Engineer: The target is hydroxymyristoyl-ACP dehydratase from Bacteroidales.

Target sequence: MTLNDNLYKIISSDTNKRSFRLELIPDCTIYKAHFPGKPITPGVCIIQMASELLSLLMKREMALTTVSNAKFLSIINPLETKNITFTFRKISDGHDNSINVSATITEKDMVFSRLSLIYRCK

Starting minibinder: GVEEIMKEVEEDVKDKGEPIVVQLPAKYDEKDKNIIRSVSFLVEPDEDDKDKIFVIIQYASLDIEKNEVSFGKVQEPEKMTYDELKEIIKEQ

Predicted starting complex, target first:
């Protein structure tokens, strides 16, 4: 399932900063199973969110090809942290039409996740 | 690593009596490079036995080509020791 409008809503975006302000949706069915009474955003969902948001930022369909690194440094509980900021800190051209992407997920002074991903533009 | 994870689990669950969620790093499936896998654990204290815990395990996968997450079956809580949890985490 697509996570935009199901797991999260985009509140605002800033193309110059390559960032998205998101509101998490605690009623999403994913949180009922992960975990009852203590909802936690699954790590693979964070990766899918990155791909959805990158495609919006680039205004093209972006196909994930490689997860170079995915660190989940702190748990994202939508009842405790209702808003997060998703920032693409670096987007650079690689070999063979690949695009190297670094992203961080933060709120205030807290860093929840760091991602290093490789995409191909479709 | 596993040792740091188990220190956090024991601090929250054994020492404070509070549940904790452990979320392991995502990694490629061993046989299918199109699949990224992750596993998470909800660990709760056993109020009747301080050396035991209840654990729910949730498996999740990302299909890279479809950009689509899926989840395994919701598992029933399993009663185990801290050492048994440590061994399960090592196997992931």
């Amino acid at each position: 399932m697509t996570l935009n409008d199901n797991l999260y809503k985009i509140i605002s975006s800033d193309t110059n900063k390559r960032s998205f302000r998101l509101e998490l949706i605690p009623d999403c069915t994913i949180y009922k199973a992960h975990f009852p009474g203590k909802p936690i955003t699954p790590g693979v969902c964070i990766i899918q969110m990155a791909s959805e948001l990158l495609s919006l930022l680039m205004k093209r369909e972006m196909a994930l090809t490689t997860v170079s690194n995915a660190k989940f440094l702190s748990i994202i509980n939508p009842l405790e942290t209702k808003n997060i900021t998703f920032t693409f800190r670096k987007i650079s051209d690689g070999h063979d039409n690949s695009i190297n992407v670094s992203a961080t997920i933060t709120e205030k002074d807290m860093v929840f996740s760091r991602l290093s991903l490789i995409y191909r533009c479709k | 690593g596993v040792e740091e994870i188990m220190k956090e689990v024991e601090e929250d669950v054994k020492d404070k009596g509070e549940p904790i969620v452990v979320q392991l790093p995502a990694k490629y499936d061993e046989k299918d490079k199109n699949i990224i896998r992750s596993v998470s654990f909800l660990v709760e204290p056993d109020e009747d036995d301080k050396d035991k815990i209840f654990v729910i395990i949730q498996y999740a996968s990302l299909d890279i080509e479809k950009n689509e997450v899926s989840f395994g079956k919701v598992q029933e809580p399993e009663k185990m020791t801290y050492d048994e949890l440590k061994e399960i985490i090592k196997e992931q």

Analyst: All structures and binding outcomes here are computed predictions, not measurements.

Engineer: How does the binder edit Q23Y affect the thermodynamic favourability of binding?

Analyst: It is predicted to fall sharply. Q23, on the binder's first strand, hydrogen-bonds to the backbone of target T41 and rests against target F72. Tyrosine keeps the bond but leaves F72 for target I40 and I75, which suggests the bulky ring fits poorly where glutamine sits. The starting design remains the parent.

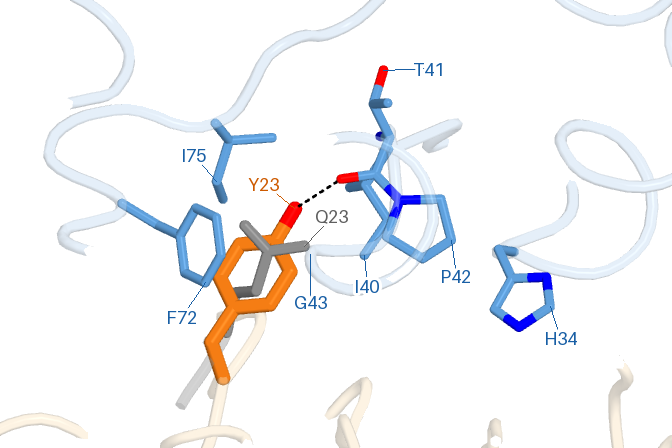
Q23Y beside target I40, T41, F72 and I75, with the old side chain in gray, the new one in orange and target residues in blue. Dashes in these pictures mark polar contacts in a single prediction; the description keeps to bonds found in a majority of the models.

Engineer: Is the effect of V21D on affinity positive, negative, or null?

Analyst: Negative in the prediction, so it is dropped. On the same strand, valine nestles against target F35, K38 and I40. Aspartate keeps I40 and reaches target I75 but loses the others, although binder L42 picks up K38. A charged group probably suits this largely nonpolar patch poorly.

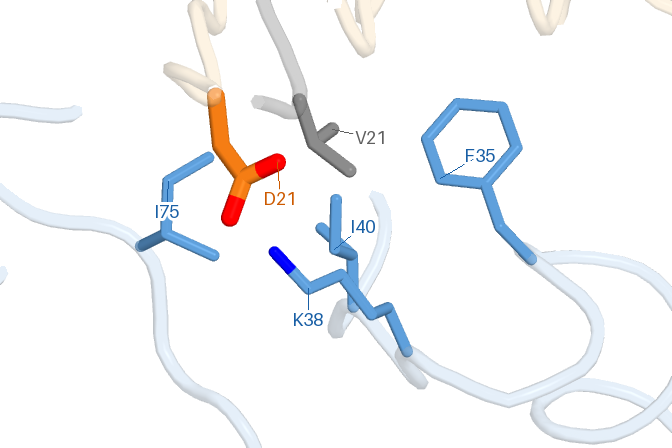
V21D with target F35, K38, I40 and I75.

Engineer: Is the E68K variant a better binder than the parent?

Analyst: No, they are predicted to be on par, and the parent stays. Either side chain on strand 6 only grazes target M1 and Q48, which may be why reversing the charge matters little. Elsewhere, binder Q58 gains a hydrogen bond to target H34, while the backbone of binder N67 loses its bond to target Q48.

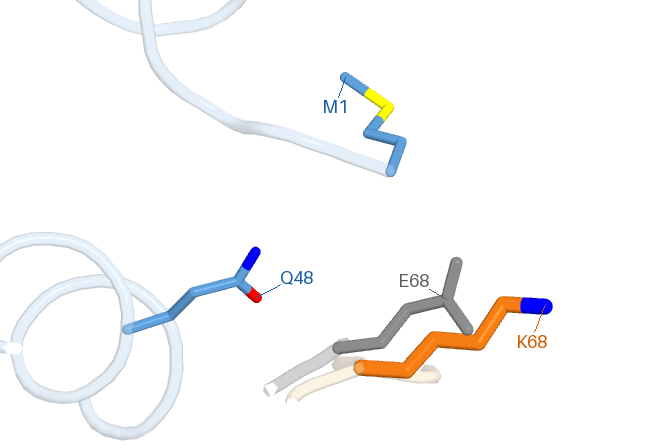
E68K with target M1 and Q48.

Engineer: Would you expect I64W, N67L and E68M together to loosen the binder's hold?

Analyst: Yes, the predicted hold is far looser, and none is kept. In the parent, loop residue I64 touches target L64, N67 on strand 6 engages target Q48, and E68 hardly reaches the target. The variant cannot be placed reliably, so contacts cannot explain the result or single out an edit.

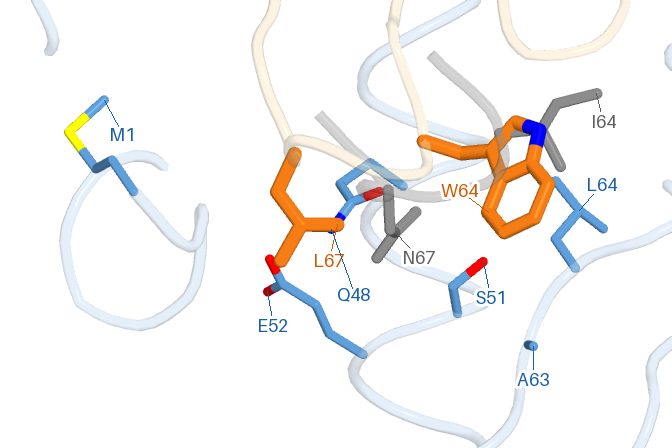
N67L and I64W with target Q48, S51, E52 and L64.

Engineer: What does Q23V do to the favourability of binding?

Analyst: The computed favourability goes down, so glutamine stays. Valine keeps contact with target F72 and adds target I75, but its side chain cannot hydrogen-bond to the target T41 backbone. The missing bond, the shorter reach or both may be responsible.

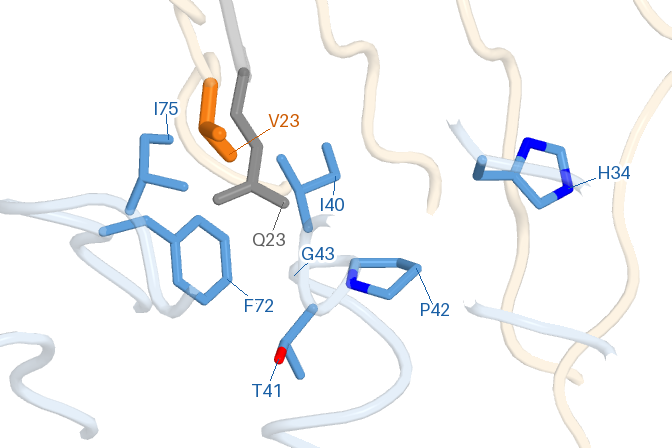
Q23V with target T41, F72 and I75.

Engineer: Is Q58N with F71I positive, negative, or null for affinity?

Analyst: Positive, as modelled, and this variant becomes the parent. On strand 4, N58 still lies against target H34 and F35 and adds a hydrogen bond to the target A33 backbone. In a loop, I71 covers target I30 and P42 as phenylalanine does. Binder S38 and V74 also gain contact with target V44 and A33, respectively. The smaller side chains may let the surfaces settle closer, but neither edit can be credited alone.

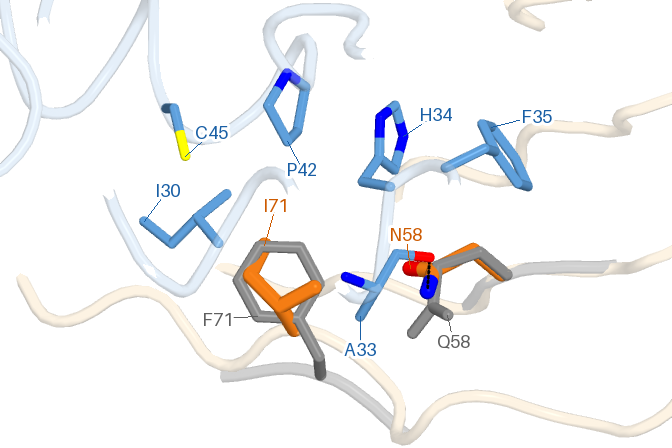
F71I and Q58N with target I30, A33, H34, F35 and P42.

Engineer: Does S61F with I64L make a better binder than this parent?

Analyst: No, predicted binding is about level, so the parent stands. Position 61 on strand 5 only brushes target V44, even as phenylalanine, and binder position 64 meets target L64 either way. Other contacts shift, perhaps offsetting each other: binder S38 gains a hydrogen bond to the target V44 backbone, for example, while binder S40 loses its bond to target H34.

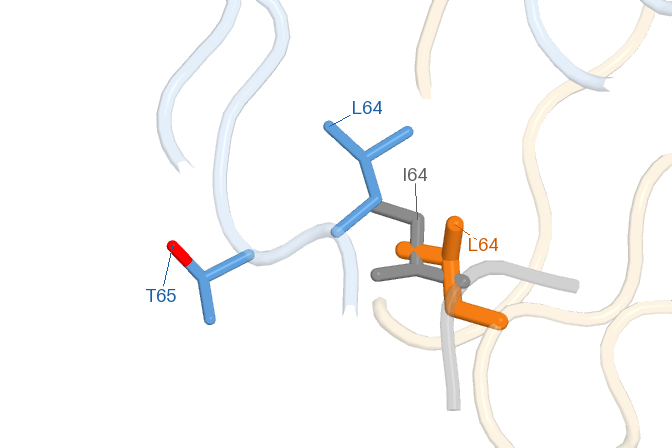
I64L with target L64 and T65.

Engineer: Would you expect I57Y to loosen the hold?

Analyst: Yes, it is predicted to loosen greatly, so I57 stays. This strand 4 residue has no lasting contact with the target, and tyrosine only skims target F35. Despite some new contacts elsewhere, binder V21 loses F35, and binder S38 and V69 lose target V44. The larger ring may disturb the binder's own packing and so distort its binding face.

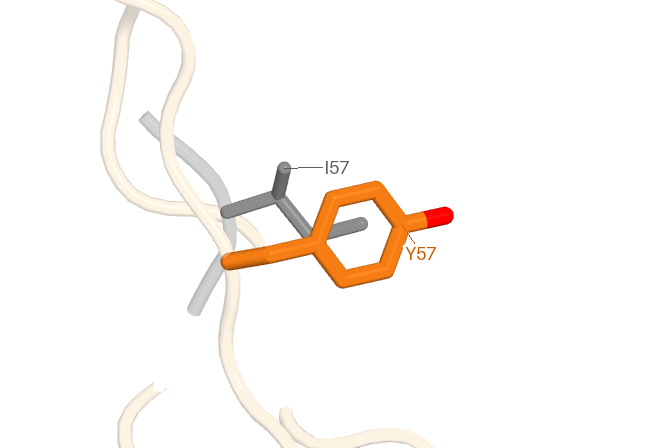
I57Y, with no target residue near enough to be drawn.

Engineer: How do N58Q and G72S together affect the favourability of binding?

Analyst: It goes down in the prediction, and both are dropped. Q58 keeps asparagine's contacts, including the bond to the target A33 backbone, so that bond is not unique to asparagine. Loop position 72 scarcely meets A33 before or after. These local contacts don't explain the decline, though binder V21 loses target F35 and binder S38 loses target V44.

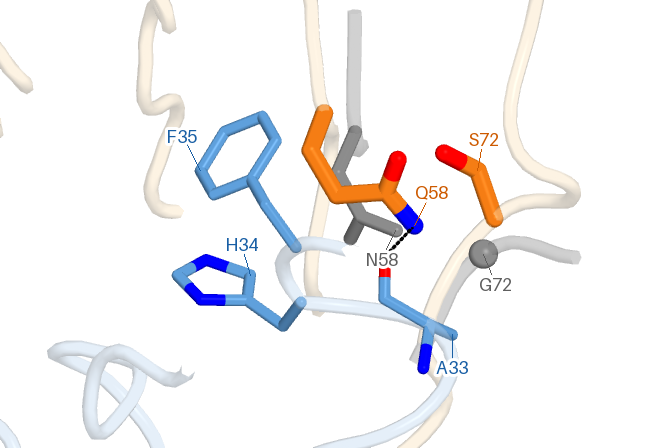
N58Q and G72S with target A33, H34 and F35.

Engineer: Is I64L alone positive, negative, or null for affinity?

Analyst: Essentially null, by prediction, and the parent is unchanged. Both side chains lean on the target's L64. They are alike in size and hydrophobicity, and this contact seems indifferent to where they branch.

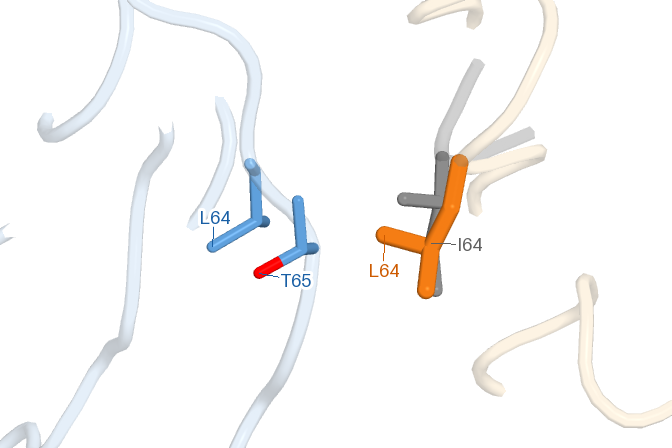
I64L beside target L64 and T65.

Engineer: Is the A26K variant a better binder than the parent?

Analyst: No, it is predicted to be poorer, so alanine stays. This loop residue sits against target F72. Lysine keeps that contact and reaches target V44, while binder Q23 gains a hydrogen bond to the target G43 backbone. Those gains don't explain the result, but confining a long, charged side chain between nonpolar residues may be costly.

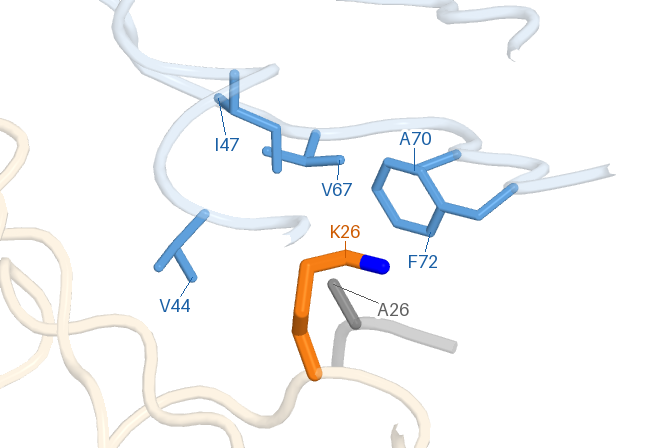
A26K with target V44, A70 and F72.

Engineer: Would Y28L, N58E and V74I together loosen the hold?

Analyst: Yes, the modelled hold loosens, and none is carried forward. Loop residue Y28 hydrogen-bonds to the target V67 backbone, whereas leucine finds no stable contact. E58 stays against target H34 and F35 but loses the bond to target A33. In another loop, I74 keeps A33 and adds target P36. Binder contacts with target F35 and V44 also thin out. The lost bonds may matter, but the edits' effects cannot be separated.

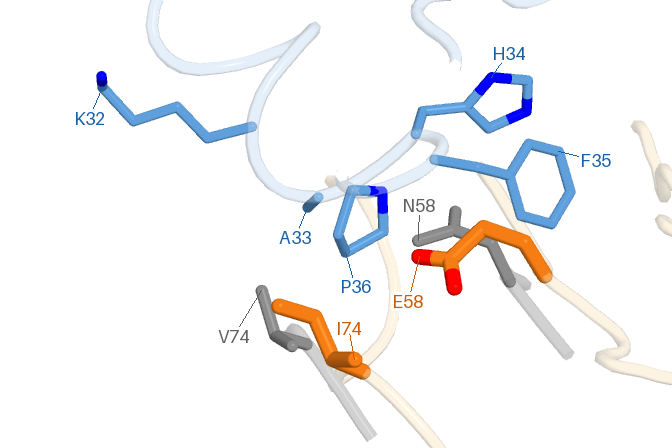
N58E and V74I with target A33, H34, F35 and P36.

Engineer: What happens to the favourability of binding with S40N and A60F?

Analyst: It is computed to go down, so the parent stays. On strand 3, N40 preserves serine's hydrogen bond to target H34 and its packing with target H34 and F35. Loop residue A60 hardly reaches target V44, while phenylalanine presses on target H34, P42 and V44. However, binder Q23 loses its bond to target T41, and binder A26 and S38 lose target F72 and V44, respectively. The added bulk may lever those regions apart.

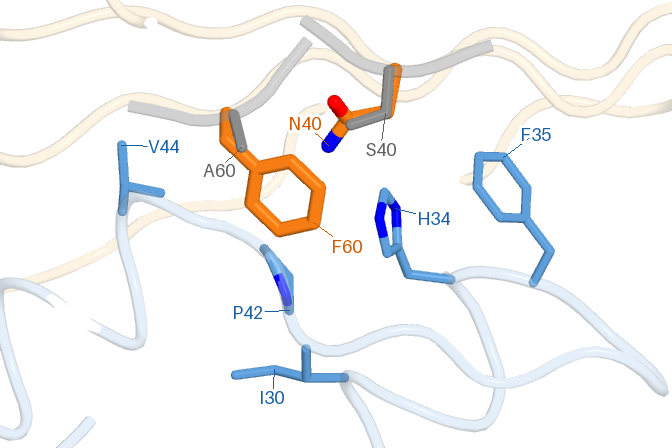
S40N and A60F with target H34, F35, P42 and V44.

Engineer: Is the effect of I36V on affinity positive, negative, or null?

Analyst: Positive in the prediction, making this the new parent. On strand 2, valine retains the contact with target V67 while being a carbon smaller. Binder Y28 now also lies against V67, and binder S38 trades packing against target V44 for a hydrogen bond to its backbone. Trimming this side chain plausibly lets its neighbours seat better.

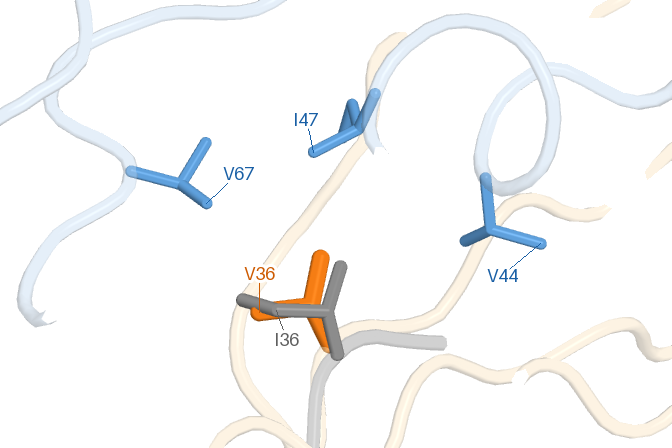
I36V with target V44, I47 and V67.

Engineer: Is the variant with L24I, Y28I and N67T a better binder?

Analyst: No, it is predicted to be poorer and is set aside. Loop position 24 stays at the fringe of target F72, and T67 makes fuller contact with target Q48. I28 touches target T66 and V67 but lacks tyrosine's bond to the V67 backbone. Binder A26 and S38 also lose hydrogen bonds to the backbones of target A70 and G43. The added packing may not repay those losses.

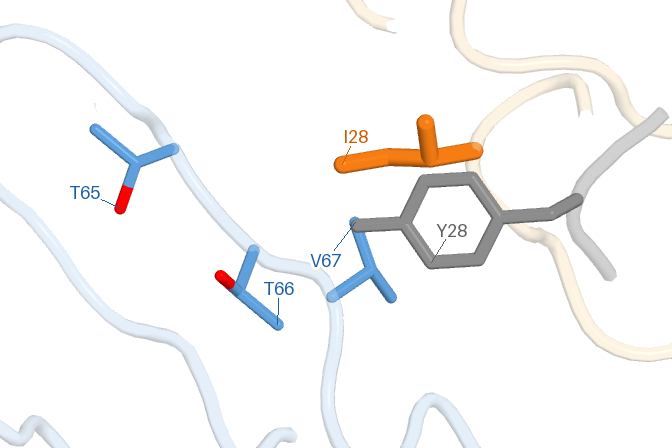
Y28I with target T65, T66 and V67.

Engineer: Would you expect Y28H, V39P and I64L together to loosen the hold?

Analyst: No, they are predicted to tighten it, and all three pass into the parent. H28 keeps the packing and backbone bond with target V67 and adds target T66. Binder L64 meets target T65 as well as target L64. Loop position 39 has no persistent target contact either way, though proline may stiffen the loop. The gain comes despite binder S38 losing its bonds to target G43 and V44. I64L alone is neutral in an earlier parent, which hints at the other edits without isolating either.

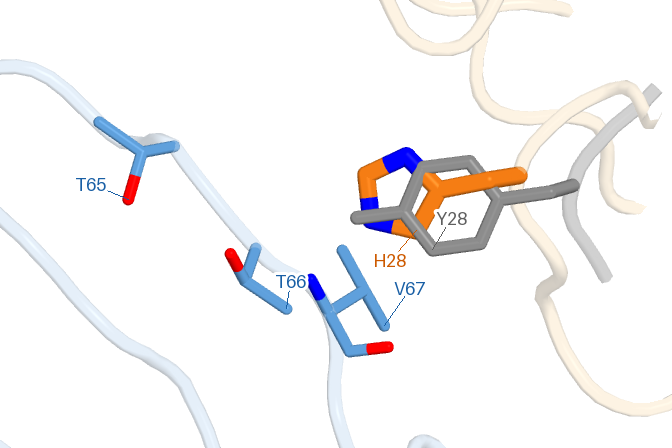
Y28H with target T65, T66 and V67.

Engineer: How do Q23M and H28M together affect the favourability of binding?

Analyst: It is about unchanged in the prediction, so the parent stays. M23 gives up the bond to target T41 but lies along target P42, F72 and I75. M28 keeps target T66 and V67 without the backbone bond. Flexible nonpolar packing may compensate, so neither hydrogen bond appears indispensable.

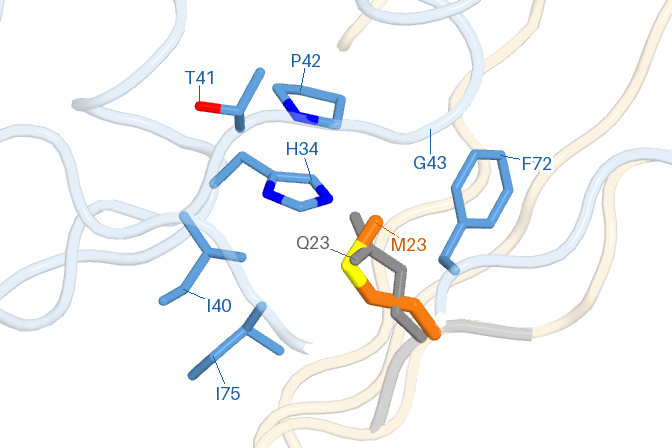
Q23M with target T41, P42, F72 and I75.

Engineer: Which design is best overall?

Analyst: The one carrying Y28H, I36V, V39P, Q58N, I64L and F71I. It is predicted to bind far better than the start, and its interface is modelled with confidence.

Final sequence: GVEEIMKEVEEDVKDKGEPIVVQLPAKHDEKDKNIVRSPSFLVEPDEDDKDKIFVIINYASLDLEKNEVSIGKVQEPEKMTYDELKEIIKEQ

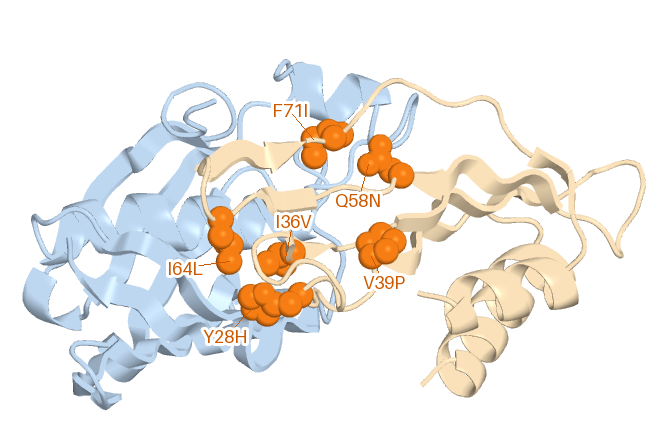
The whole final complex, with the target in pale blue, the binder in pale orange and side chains that differ from the start as orange spheres.

Engineer: What does this target want from a binder?

Analyst: The predictions favor moderately sized nonpolar side chains over much of the interface. Binder V21, L42 and I56 gather around target F35, binder L62 and V69 cover target V44, and binder I71 meets target I30 and P42. Against target V67, valine does better than isoleucine at binder position 36, and against target F72, alanine does better than lysine at 26, whose backbone pairs with target A70. Binder position 64 accepts leucine or isoleucine.

They also favor polar residues that both pack and hydrogen-bond: binder Q23, H28 and N58 to the backbones of target T41, V67 and A33, and binder S40 to target H34. Methionines at 23 and 28 together do about as well.

In the binder, they disfavor aspartate at 21, lysine at 26, tyrosine or valine at 23, and tyrosine at 57. Leucine or isoleucine at 28, phenylalanine at 60 and tryptophan at 64 are suspect too, though each appears only alongside other edits. Extra contact at one position is no guarantee of better predicted binding, especially when it displaces contacts elsewhere.